Exploring swaps in a minibinder against a Glossina MD-2-related protein

The target is the MD-2-related lipid-recognition domain-containing protein from Glossina.

Target sequence: MLLKAFLNEKYFFWWLLFAITEVRGEAAFSIELNSFEVNKNYDTTWIDWNTMRMKKVARNDYVFTGDFAINRNLGNEQKISLMIFNYYGEQRKKGMIVYAVEKNFCTFLKDEEDIYTPIVQASNLPAEYTCPFPKGNYTVDNYSLNLDFLPPETPKGQYMIEASLKNGMMAVSRIDIAVTIS

Starting minibinder: MIRVKLKFESEEAYERFREAFKEVADERFGEPSEDPDNDIIMYRINGDDDNQLTFGYDLEEEDDRLYFVIVLLTDDKELALELLEEVLEGL

Structure prediction before any mutation:
């Protein structure tokens, strides 16, 4: 009896703590896109970045827009790697690593909803989890880069984001995105 | 993800820590993958391809002083604390 009563109070307090400990910054980060580069060392066998580009929508405010092709179905034999480094833009030099995730492709889409879902909302990418992810031609319409998956105490400054697709252990596509967090 | 940053003024202390960390991590997780171009080493946690511990290393200069730096990245705070405790016990 005491254990059941204690668990009910614990569950109620847990609900209350969960409800009030969620950090609510209206905008945790102000993000400026500085550059977008497709790495030219990789051909288009797996991904053709096509017309993907940065588009200016206001002073110091850029979004991603364009079309790209996924030329093969992507399953868990492929991996997606997301690495973020401090960046010294004047020297064009990476610094220390700040964030690193590498997962099987379908697992990444499932686990990293904070990264994938915002992109889906600005695109014709599959909204529901699908594995293997279908080859096809996809469009992105004014996607504002979302870095809310970073800790809120992430220092202001410049960062380099490297996003790669791997087939097995071999990188087959990479994009590099420089940003300023303020 | 949690990020633990360690700074060493002594190259000897840095190398001892690096060596001790490698001993502990190799035993727990097996052989890592390495990316020497980015100065990082990655371990799979519990044989899980989708759960990593990342070890980064570099040199930093602050106020004309040189520091040897280690960064640990993982989603598992308890594991990070366990590893650091075990490494320090071996020094």
């Amino acid at each position: 009896m005491l254990l059941k009563a204690f668990l009910n109070e614990k569950y109620f307090f847990w609900w209350l703590l969960f409800a009030i400990t969620e950090v609510r910054g209206e905008a945790a980060f102000s993000i400026e896109l500085n550059s977008f580069e497709v790495n030219k060392n990789y051909d288009t066998t797996w991904i053709d970045w096509n017309t993907m580009r940065m588009k200016k929508v206001a002073r110091n405010d850029y979004v991603f827009t364009g079309d790209f092709a996924i030329n093969r179905n992507l399953g868990n034999e492929q991996k997606i790697s997301l690495m973020i480094f401090n960046y010294y833009g004047e020297q064009r030099k990476k610094g220390m690593i700040v964030y690193a995730v590498e997962k099987n492709f379908c697992t990444f889409l499932k686990d990293e909803e904070d990264i994938y879902t915002p992109i889906v909302q600005a695109s014709n990418l599959p909204a529901e989890y699908t594995c293997p992810f279908p080859k096809g031609n996809y469009t992105v319409d004014n996607y504002s880069l979302n870095l809310d998956f970073l800790p809120p105490e992430t220092p202001k400054g410049q960062y380099m984001i490297e996003a790669s697709l791997k087939n097995g252990m071999m990188a087959v596509s990479r994009i590099d995105i420089a940003v300023t967090i303020s | 993800m949690i990020r633990v940053k360690l700074k060493f003024e002594s190259e000897e202390a840095y190398e001892r820590f690096r060596e001790a960390f490698k001993e502990v991590a190799d035993e727990r997780f097996g052989e890592p993958s390495e990316d020497p171009d980015n100065d990082i080493i990655m371990y799979r946690i519990n044989g899980d391809d989708d759960n990593q511990l990342t070890f980064g290393y570099d040199l930093e200069e602050e106020d004309d002083r040189l520091y040897f730096v280690i960064v640990l990245l993982t989603d598992d705070k308890e594991l990070a604390l366990e590893l650091l405790e075990e490494v320090l016990e071996g020094l």

All structures and effects described here come from a prediction model rather than measurement, and real binding may differ.

The starting minibinder serves as the working design, and round 1 swaps its Gln52 to Tyr and Glu60 to Pro, both in strand 4. Gln52 rests against target Glu102 and hydrogen bonds to its backbone, while Glu60 only grazes target Met96. The pair is expected to reduce affinity greatly and is dropped. The model can no longer place the binder reliably. Tyrosine may forfeit the hydrogen bond, and proline tends to disrupt strands, so either could be responsible.

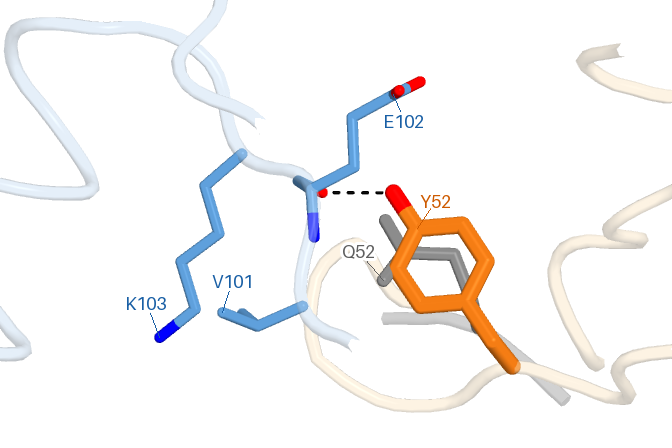
Gln52 to Tyr, with the old side chain in gray, the new one in orange, and target Val101, Glu102 and Lys103 in blue. In every panel, a dashed line is a polar contact in that particular model; the description keeps to bonds found in a majority of the models.

Round 2 swaps binder Asp50 to Glu and Asp58 to Phe. From a loop, Asp50 contacts target Lys103, Asn104 and Thr107, hydrogen bonding to Thr107 and the Asn104 backbone. Asp58, in strand 4, lies against target Met96. Predicted affinity is about the same, so the working design stays. In a shifted pose, Phe58 covers target Gly95 and Met96, while Glu50 still touches Thr107 but loses the hydrogen bonds and approaches the negative target Asp111. Gains and losses may cancel.

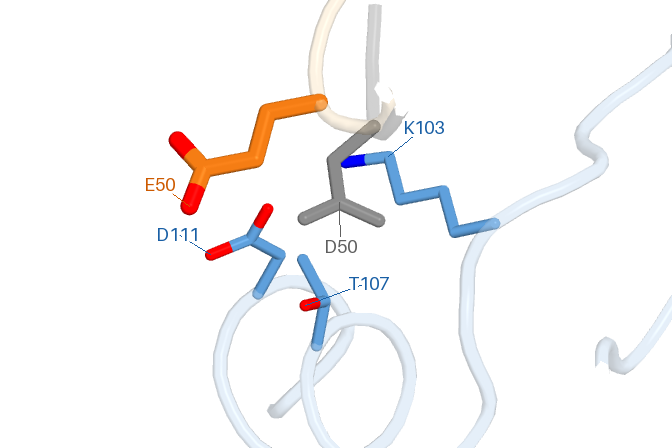
Asp50 to Glu near target Lys103, Thr107 and Asp111, with the old binder laid onto the new pose.

In round 3, the swap is Asn38 to Asp, in a binder loop where the asparagine touches target Phe85 and hydrogen bonds to target Lys94. Little change in affinity is expected, and Asn38 stays. The aspartate keeps the Phe85 contact and forms a salt bridge with Lys94, but also sits near target Glu162. Repulsion from one neighbor probably offsets attraction to the other.

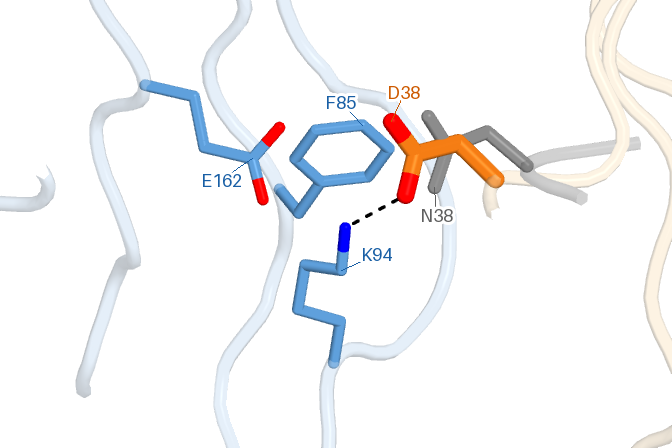
Asn38 to Asp among target Phe85, Lys94 and Glu162.

Round 4 swaps binder Glu60 to Leu, replacing a side chain that only brushes target Met96. This is expected to leave affinity much as it was, and it is not kept. The leucine finds no lasting partner, although binder Val69 now meets Met96. A hydrophobic side chain presumably offers little where it has no surface to cover.

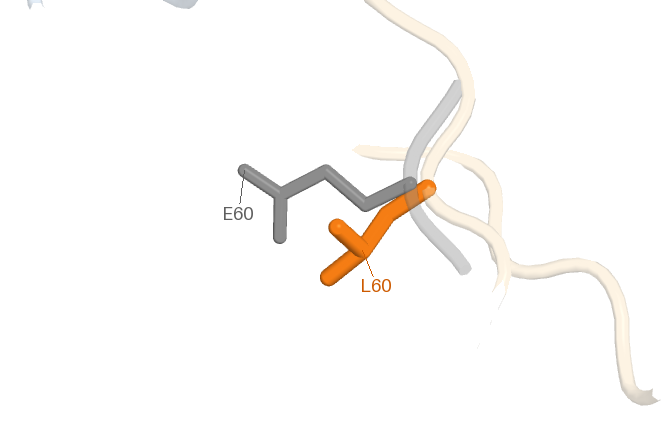
Glu60 to Leu, with the old binder laid onto the new pose and no target residue near enough to draw.

Round 5 swaps the same binder residue at the edge of target Met96, this time Glu60 to Lys. No appreciable change in affinity is predicted, and the working design stands. The pose shifts and the lysine hydrogen bonds to target Tyr88. Such a peripheral bond may be worth little because water can serve both partners equally well.

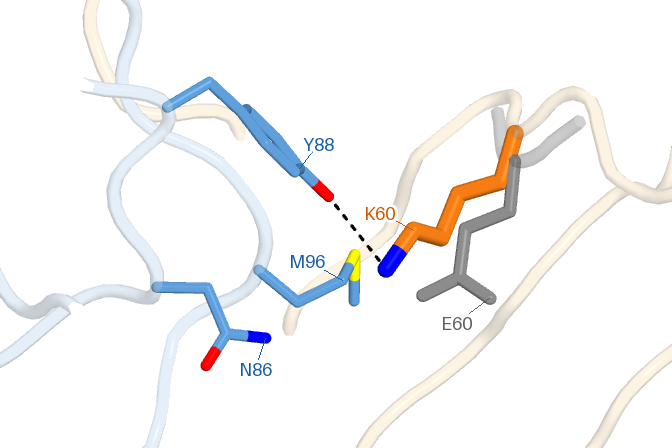
Glu60 to Lys near target Asn86, Tyr88 and Met96, with the old binder laid onto the new pose.

At the binder's N-terminus, round 6 swaps Met1 to Lys. The methionine lies against target Tyr99 and Ala100. The swap is expected to reduce affinity, so it is discarded. No dependable binding arrangement emerges. Lysine has a similar reach to methionine, but its charged tip is probably a poor match for this largely nonpolar patch.

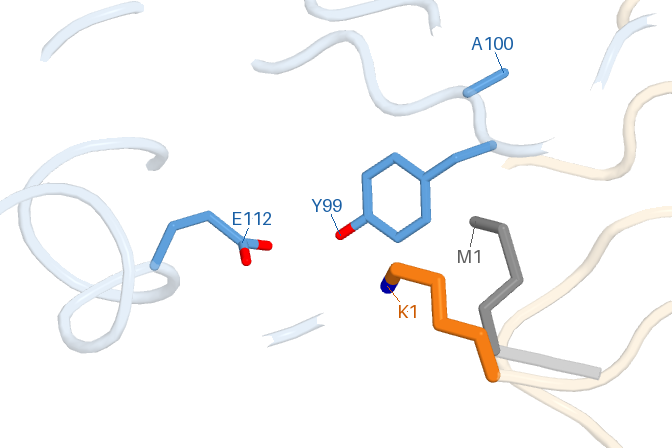
Met1 to Lys, overlaid on the earlier pose beside target Tyr99, Ala100 and Glu112.

Round 7 combines Glu60 to Asn with Val69 to Gly, in the binder's strands 4 and 5. Both old residues make only glancing contact with target Met96. Together the swaps are expected to reduce affinity, and neither is kept. The binder's placement becomes uncertain. Since position 60 has tolerated other side chains, suspicion falls on glycine, which can loosen a strand, but this round cannot separate the two.

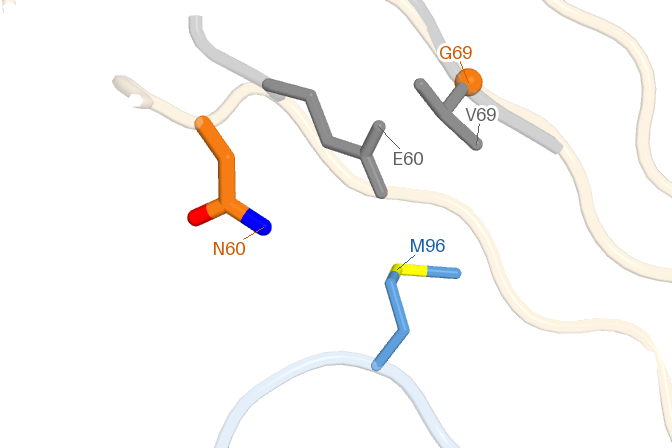
Glu60 to Asn and Val69 to Gly, overlaid on the earlier pose beside target Met96.

Round 8 pairs binder Asp58 to Phe with Leu73 to Ile. Asp58 contacts target Met96, and Leu73, in strand 5, sits against target Ile97, Val98 and Tyr99. Affinity is expected to hold about steady, leaving the working design unchanged. Ile73 keeps the leucine's partners, Phe58 adds target Gly95, and binder Lys5 reaches Met96. Isoleucine seems a fair substitute, while the extra contacts appear to add little.

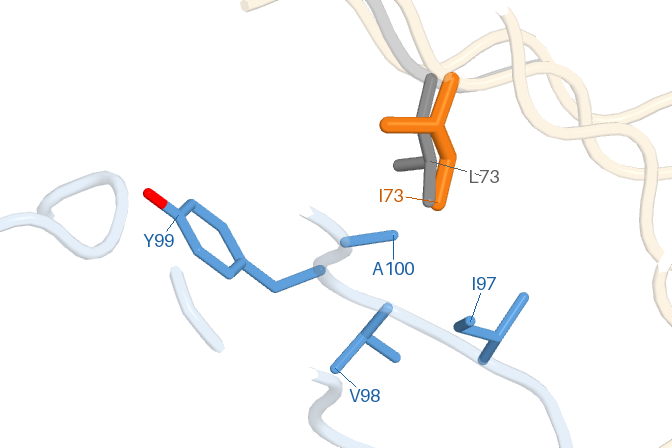
Leu73 to Ile beside target Ile97, Val98, Tyr99 and Ala100.

In round 9, the binder swaps are Met1 to Ala and Asp50 to Gln. Met1 touches target Tyr99 and Ala100, and Asp50 holds the target's Lys103, Asn104 and Thr107 site. A large reduction in affinity is expected, and both are set aside. The model gives no trustworthy complex. Alanine may be too short to cover its patch, and glutamine may be too long to reproduce the loop's hydrogen bonds.

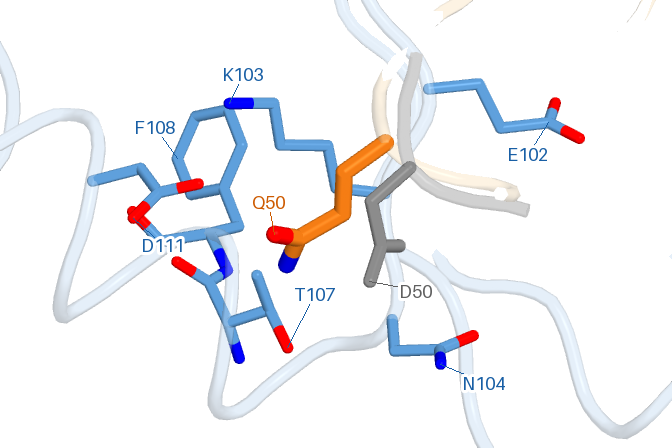
Asp50 to Gln, overlaid on the earlier pose with target Glu102, Lys103, Asn104, Thr107, Phe108 and Asp111.

Round 10 swaps binder Asp58 to Ile, where the aspartate leans on target Met96. This is expected to reduce affinity, so Asp58 remains. The pose is too uncertain for contacts to explain the loss. Phenylalanine is tolerated here in two paired swaps, which suggests that isoleucine's branching near the backbone matters more than the missing charge.

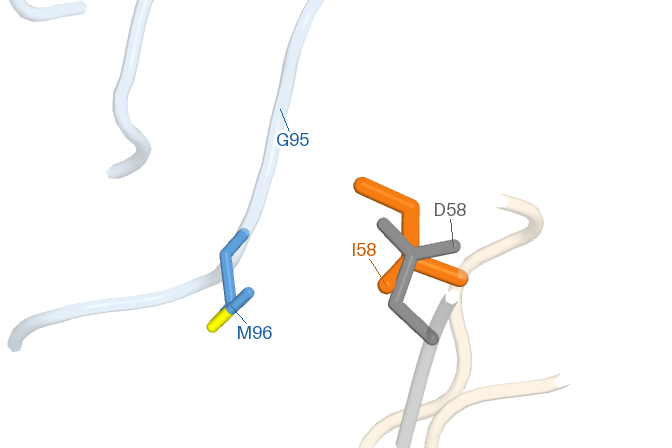
Asp58 to Ile next to target Gly95 and Met96.

Round 11 makes the binder swaps Glu60 to Asp and Leu73 to Tyr. Glu60 skims target Met96, whereas Leu73 nestles against target Ile97, Val98 and Tyr99. The combination is expected to reduce affinity sharply and is not carried forward. With no reliable pose, the cause is open, though a bulky ring at 73 seems likelier than a shorter acid at the tolerant position 60.

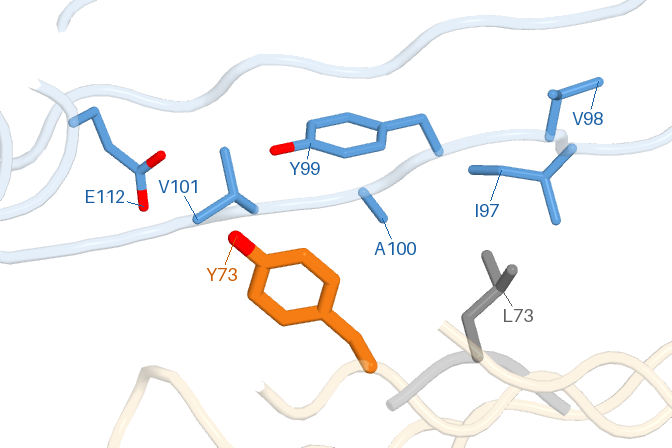
Leu73 to Tyr, overlaid on the earlier pose with target Ile97 through Val101 and Glu112.

Round 12 swaps binder Met1 to Trp and Lys5 to Glu. Met1 contacts target Tyr99 and Ala100, while Lys5, in strand 1, has no consistent target partner. The pair is expected to enhance affinity, and both enter the working design. As the pose shifts, Trp1 keeps Tyr99, leaves Ala100 and reaches target Leu150 and Pro151. Binder Val69 also settles against target Met96, and binder Val71 gains target Ile97. The broad indole ring plausibly bridges two nonpolar parts of the target. Glu5 makes no lasting contact, but a contribution from its reversed charge cannot be excluded.

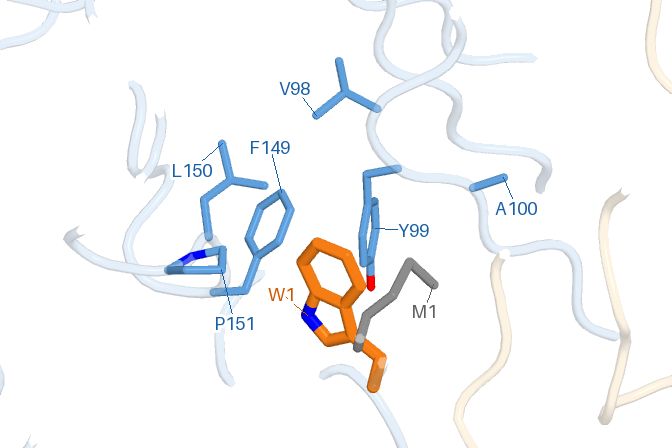
Met1 to Trp with target Val98, Tyr99, Ala100, Phe149, Leu150 and Pro151.

In round 13, binder Leu73 to Phe replaces the side chain facing target Ile97, Val98 and Tyr99. Predicted affinity falls steeply, and the leucine stays. The ring contacts target Tyr99 and Ala100 but misses Ile97 and Val98, and binder Val71 loses Ile97 too. As may be true of tyrosine, it seems too bulky for a site that accepts leucine or isoleucine.

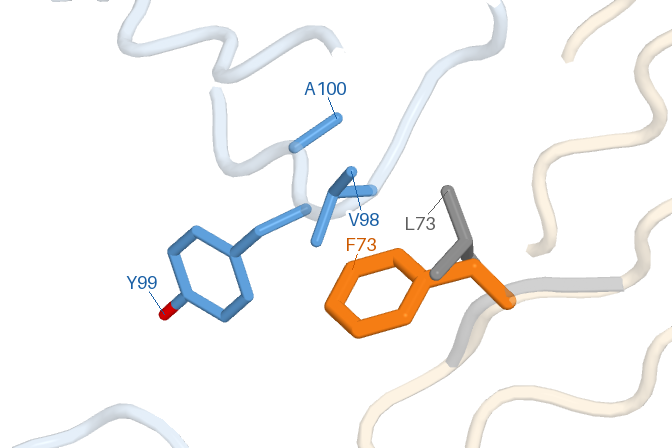
Leu73 to Phe near target Val98, Tyr99 and Ala100, with the old binder laid onto the new pose.

Round 14 swaps Val71 to Trp in the binder's strand 5, where valine touches target Met96 and Ile97. The swap is expected to reduce affinity greatly and is rejected. Tryptophan retains both partners, but binder Ile40 loses target Met83 and Ile97, and binder Asn38 moves from target Phe85 to Met83. The large ring probably disturbs the neighboring fit, at a cost that a new salt bridge from binder Asp75 to target Lys103 does not repay.

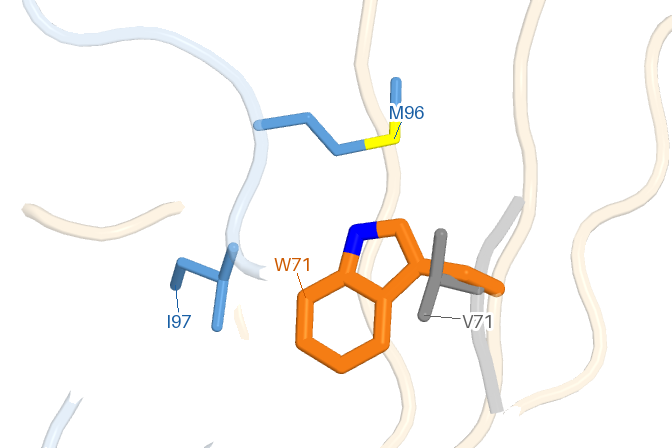
Val71 to Trp against target Met96 and Ile97.

Round 15 swaps binder Asp50 to Asn. The aspartate contacts target Lys103, Asn104 and Thr107, with hydrogen bonds to Thr107 and the Asn104 backbone. This is expected to enhance affinity, and it joins the working design. Asn50 keeps those neighbors and the backbone bond, though not the bond to Thr107, and binder Asp49 now meets target Lys79. The likely benefit is that asparagine preserves the shape while removing a negative charge near target Glu102 and Asp111.

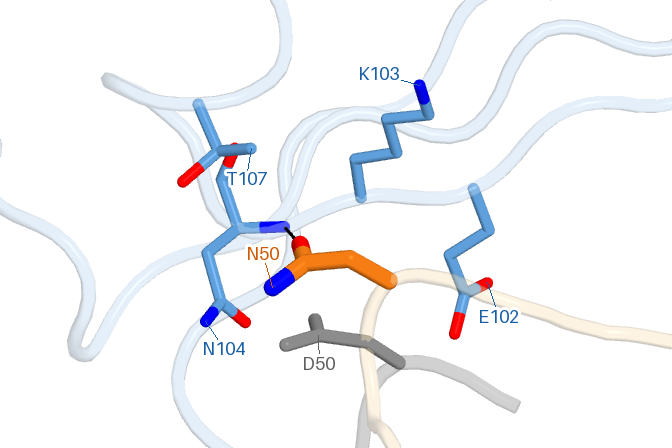
Asp50 to Asn with target Glu102, Lys103, Asn104 and Thr107.

Round 16 combines binder Gln52 to Asn with Leu73 to Glu. Gln52 lies along target Glu102 and bonds to its backbone, and Leu73 covers target Ile97 through Tyr99. Affinity is expected to drop a long way, so neither swap is retained. Asn52 keeps only the hydrogen bond. Glu73 touches target Tyr99 and Ala100 and bonds to the Ala100 backbone, but abandons Ile97 and Val98. Lost packing at either position, or a charge on a nonpolar surface, could explain the result.

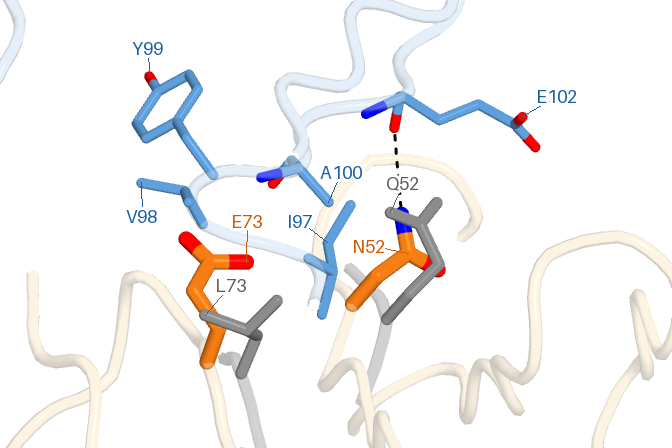
Leu73 to Glu and Gln52 to Asn with target Ile97 through Ala100 and Glu102.

In round 17, the swap is Tyr57 to Asp, at a position in the binder's strand 4 that scarcely reaches target Met96. Expected affinity is essentially unchanged, and the working design keeps its tyrosine. The aspartate's contact is just as faint, which suggests that this side chain contributes little to the interface.

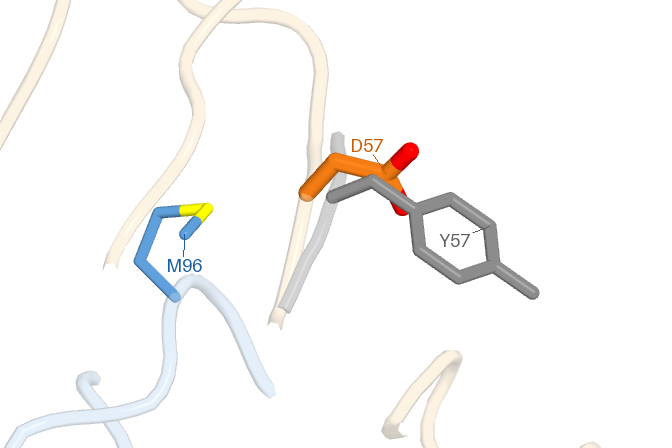
Tyr57 to Asp near target Met96.

Round 18 swaps binder Ile2 to Glu and Asn50 to Glu. Ile2, in strand 1, touches target Ile20, while Asn50 contacts target Lys103, Asn104 and Thr107 and bonds to the Asn104 backbone. These swaps are expected to reduce affinity severely and are dropped. The model cannot settle on a binding mode. Glu2 may spoil a hydrophobic contact, and Glu50 may restore repulsion from target Asp111, but their shares are unknown.

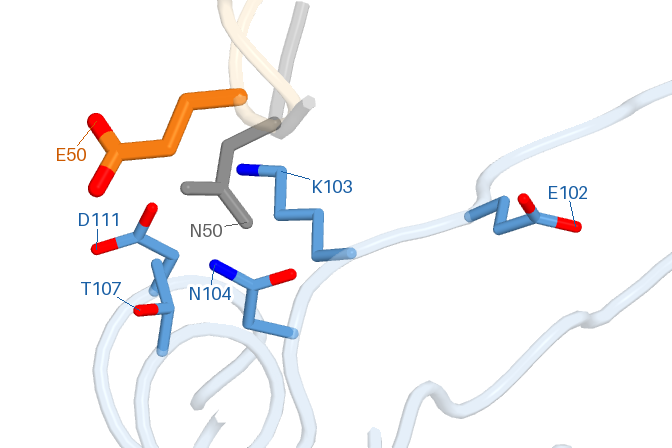
Asn50 to Glu, overlaid on the earlier pose with target Glu102, Lys103, Asn104, Thr107 and Asp111.

The best design overall is the working design from round 15, carrying Met1 to Trp, Lys5 to Glu and Asp50 to Asn. Together these swaps are expected to enhance affinity greatly over the start, and the interface is modelled with confidence.

Final sequence: WIRVELKFESEEAYERFREAFKEVADERFGEPSEDPDNDIIMYRINGDDNNQLTFGYDLEEEDDRLYFVIVLLTDDKELALELLEEVLEGL

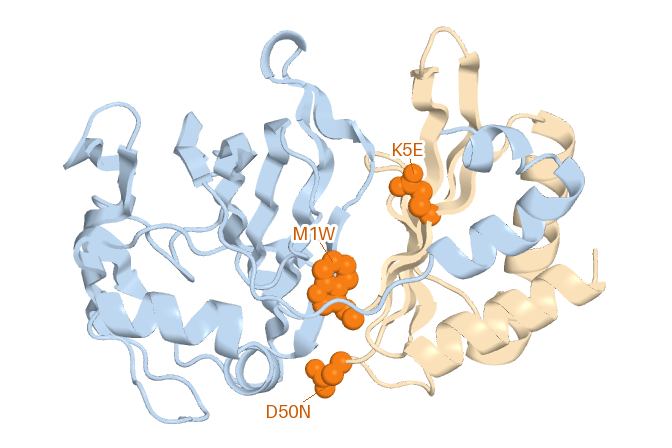
The whole final complex, with the target in pale blue, the binder in pale orange and the side chains that differ from the start as orange spheres.

Against this target, the predictions favor a binder that covers the largely nonpolar stretch from Met96 to Ala100 with modestly sized aliphatic side chains: isoleucine at binder position 40, valine at 69 and 71, and leucine or isoleucine at 73. A large aromatic suits position 1, at least alongside Glu5, where it can span target Tyr99, Leu150 and Pro151. Around this center, they favor hydrogen bonds from binder Arg3, Gln52 and a short, neutral Asn50 to the target's backbone at Ile97, Glu102 and Asn104, respectively. Binder positions 57 and 60 appear to offer little.

The predictions disfavor aromatic rings at binder positions 71 and 73, lysine at 1, isoleucine at 58 and a negative charge at 50. With less certainty, because the evidence comes from paired swaps, they also argue against glutamate at 2 or 73, alanine at 1, replacing Gln52, and putting proline or glycine into the binder's interface strands.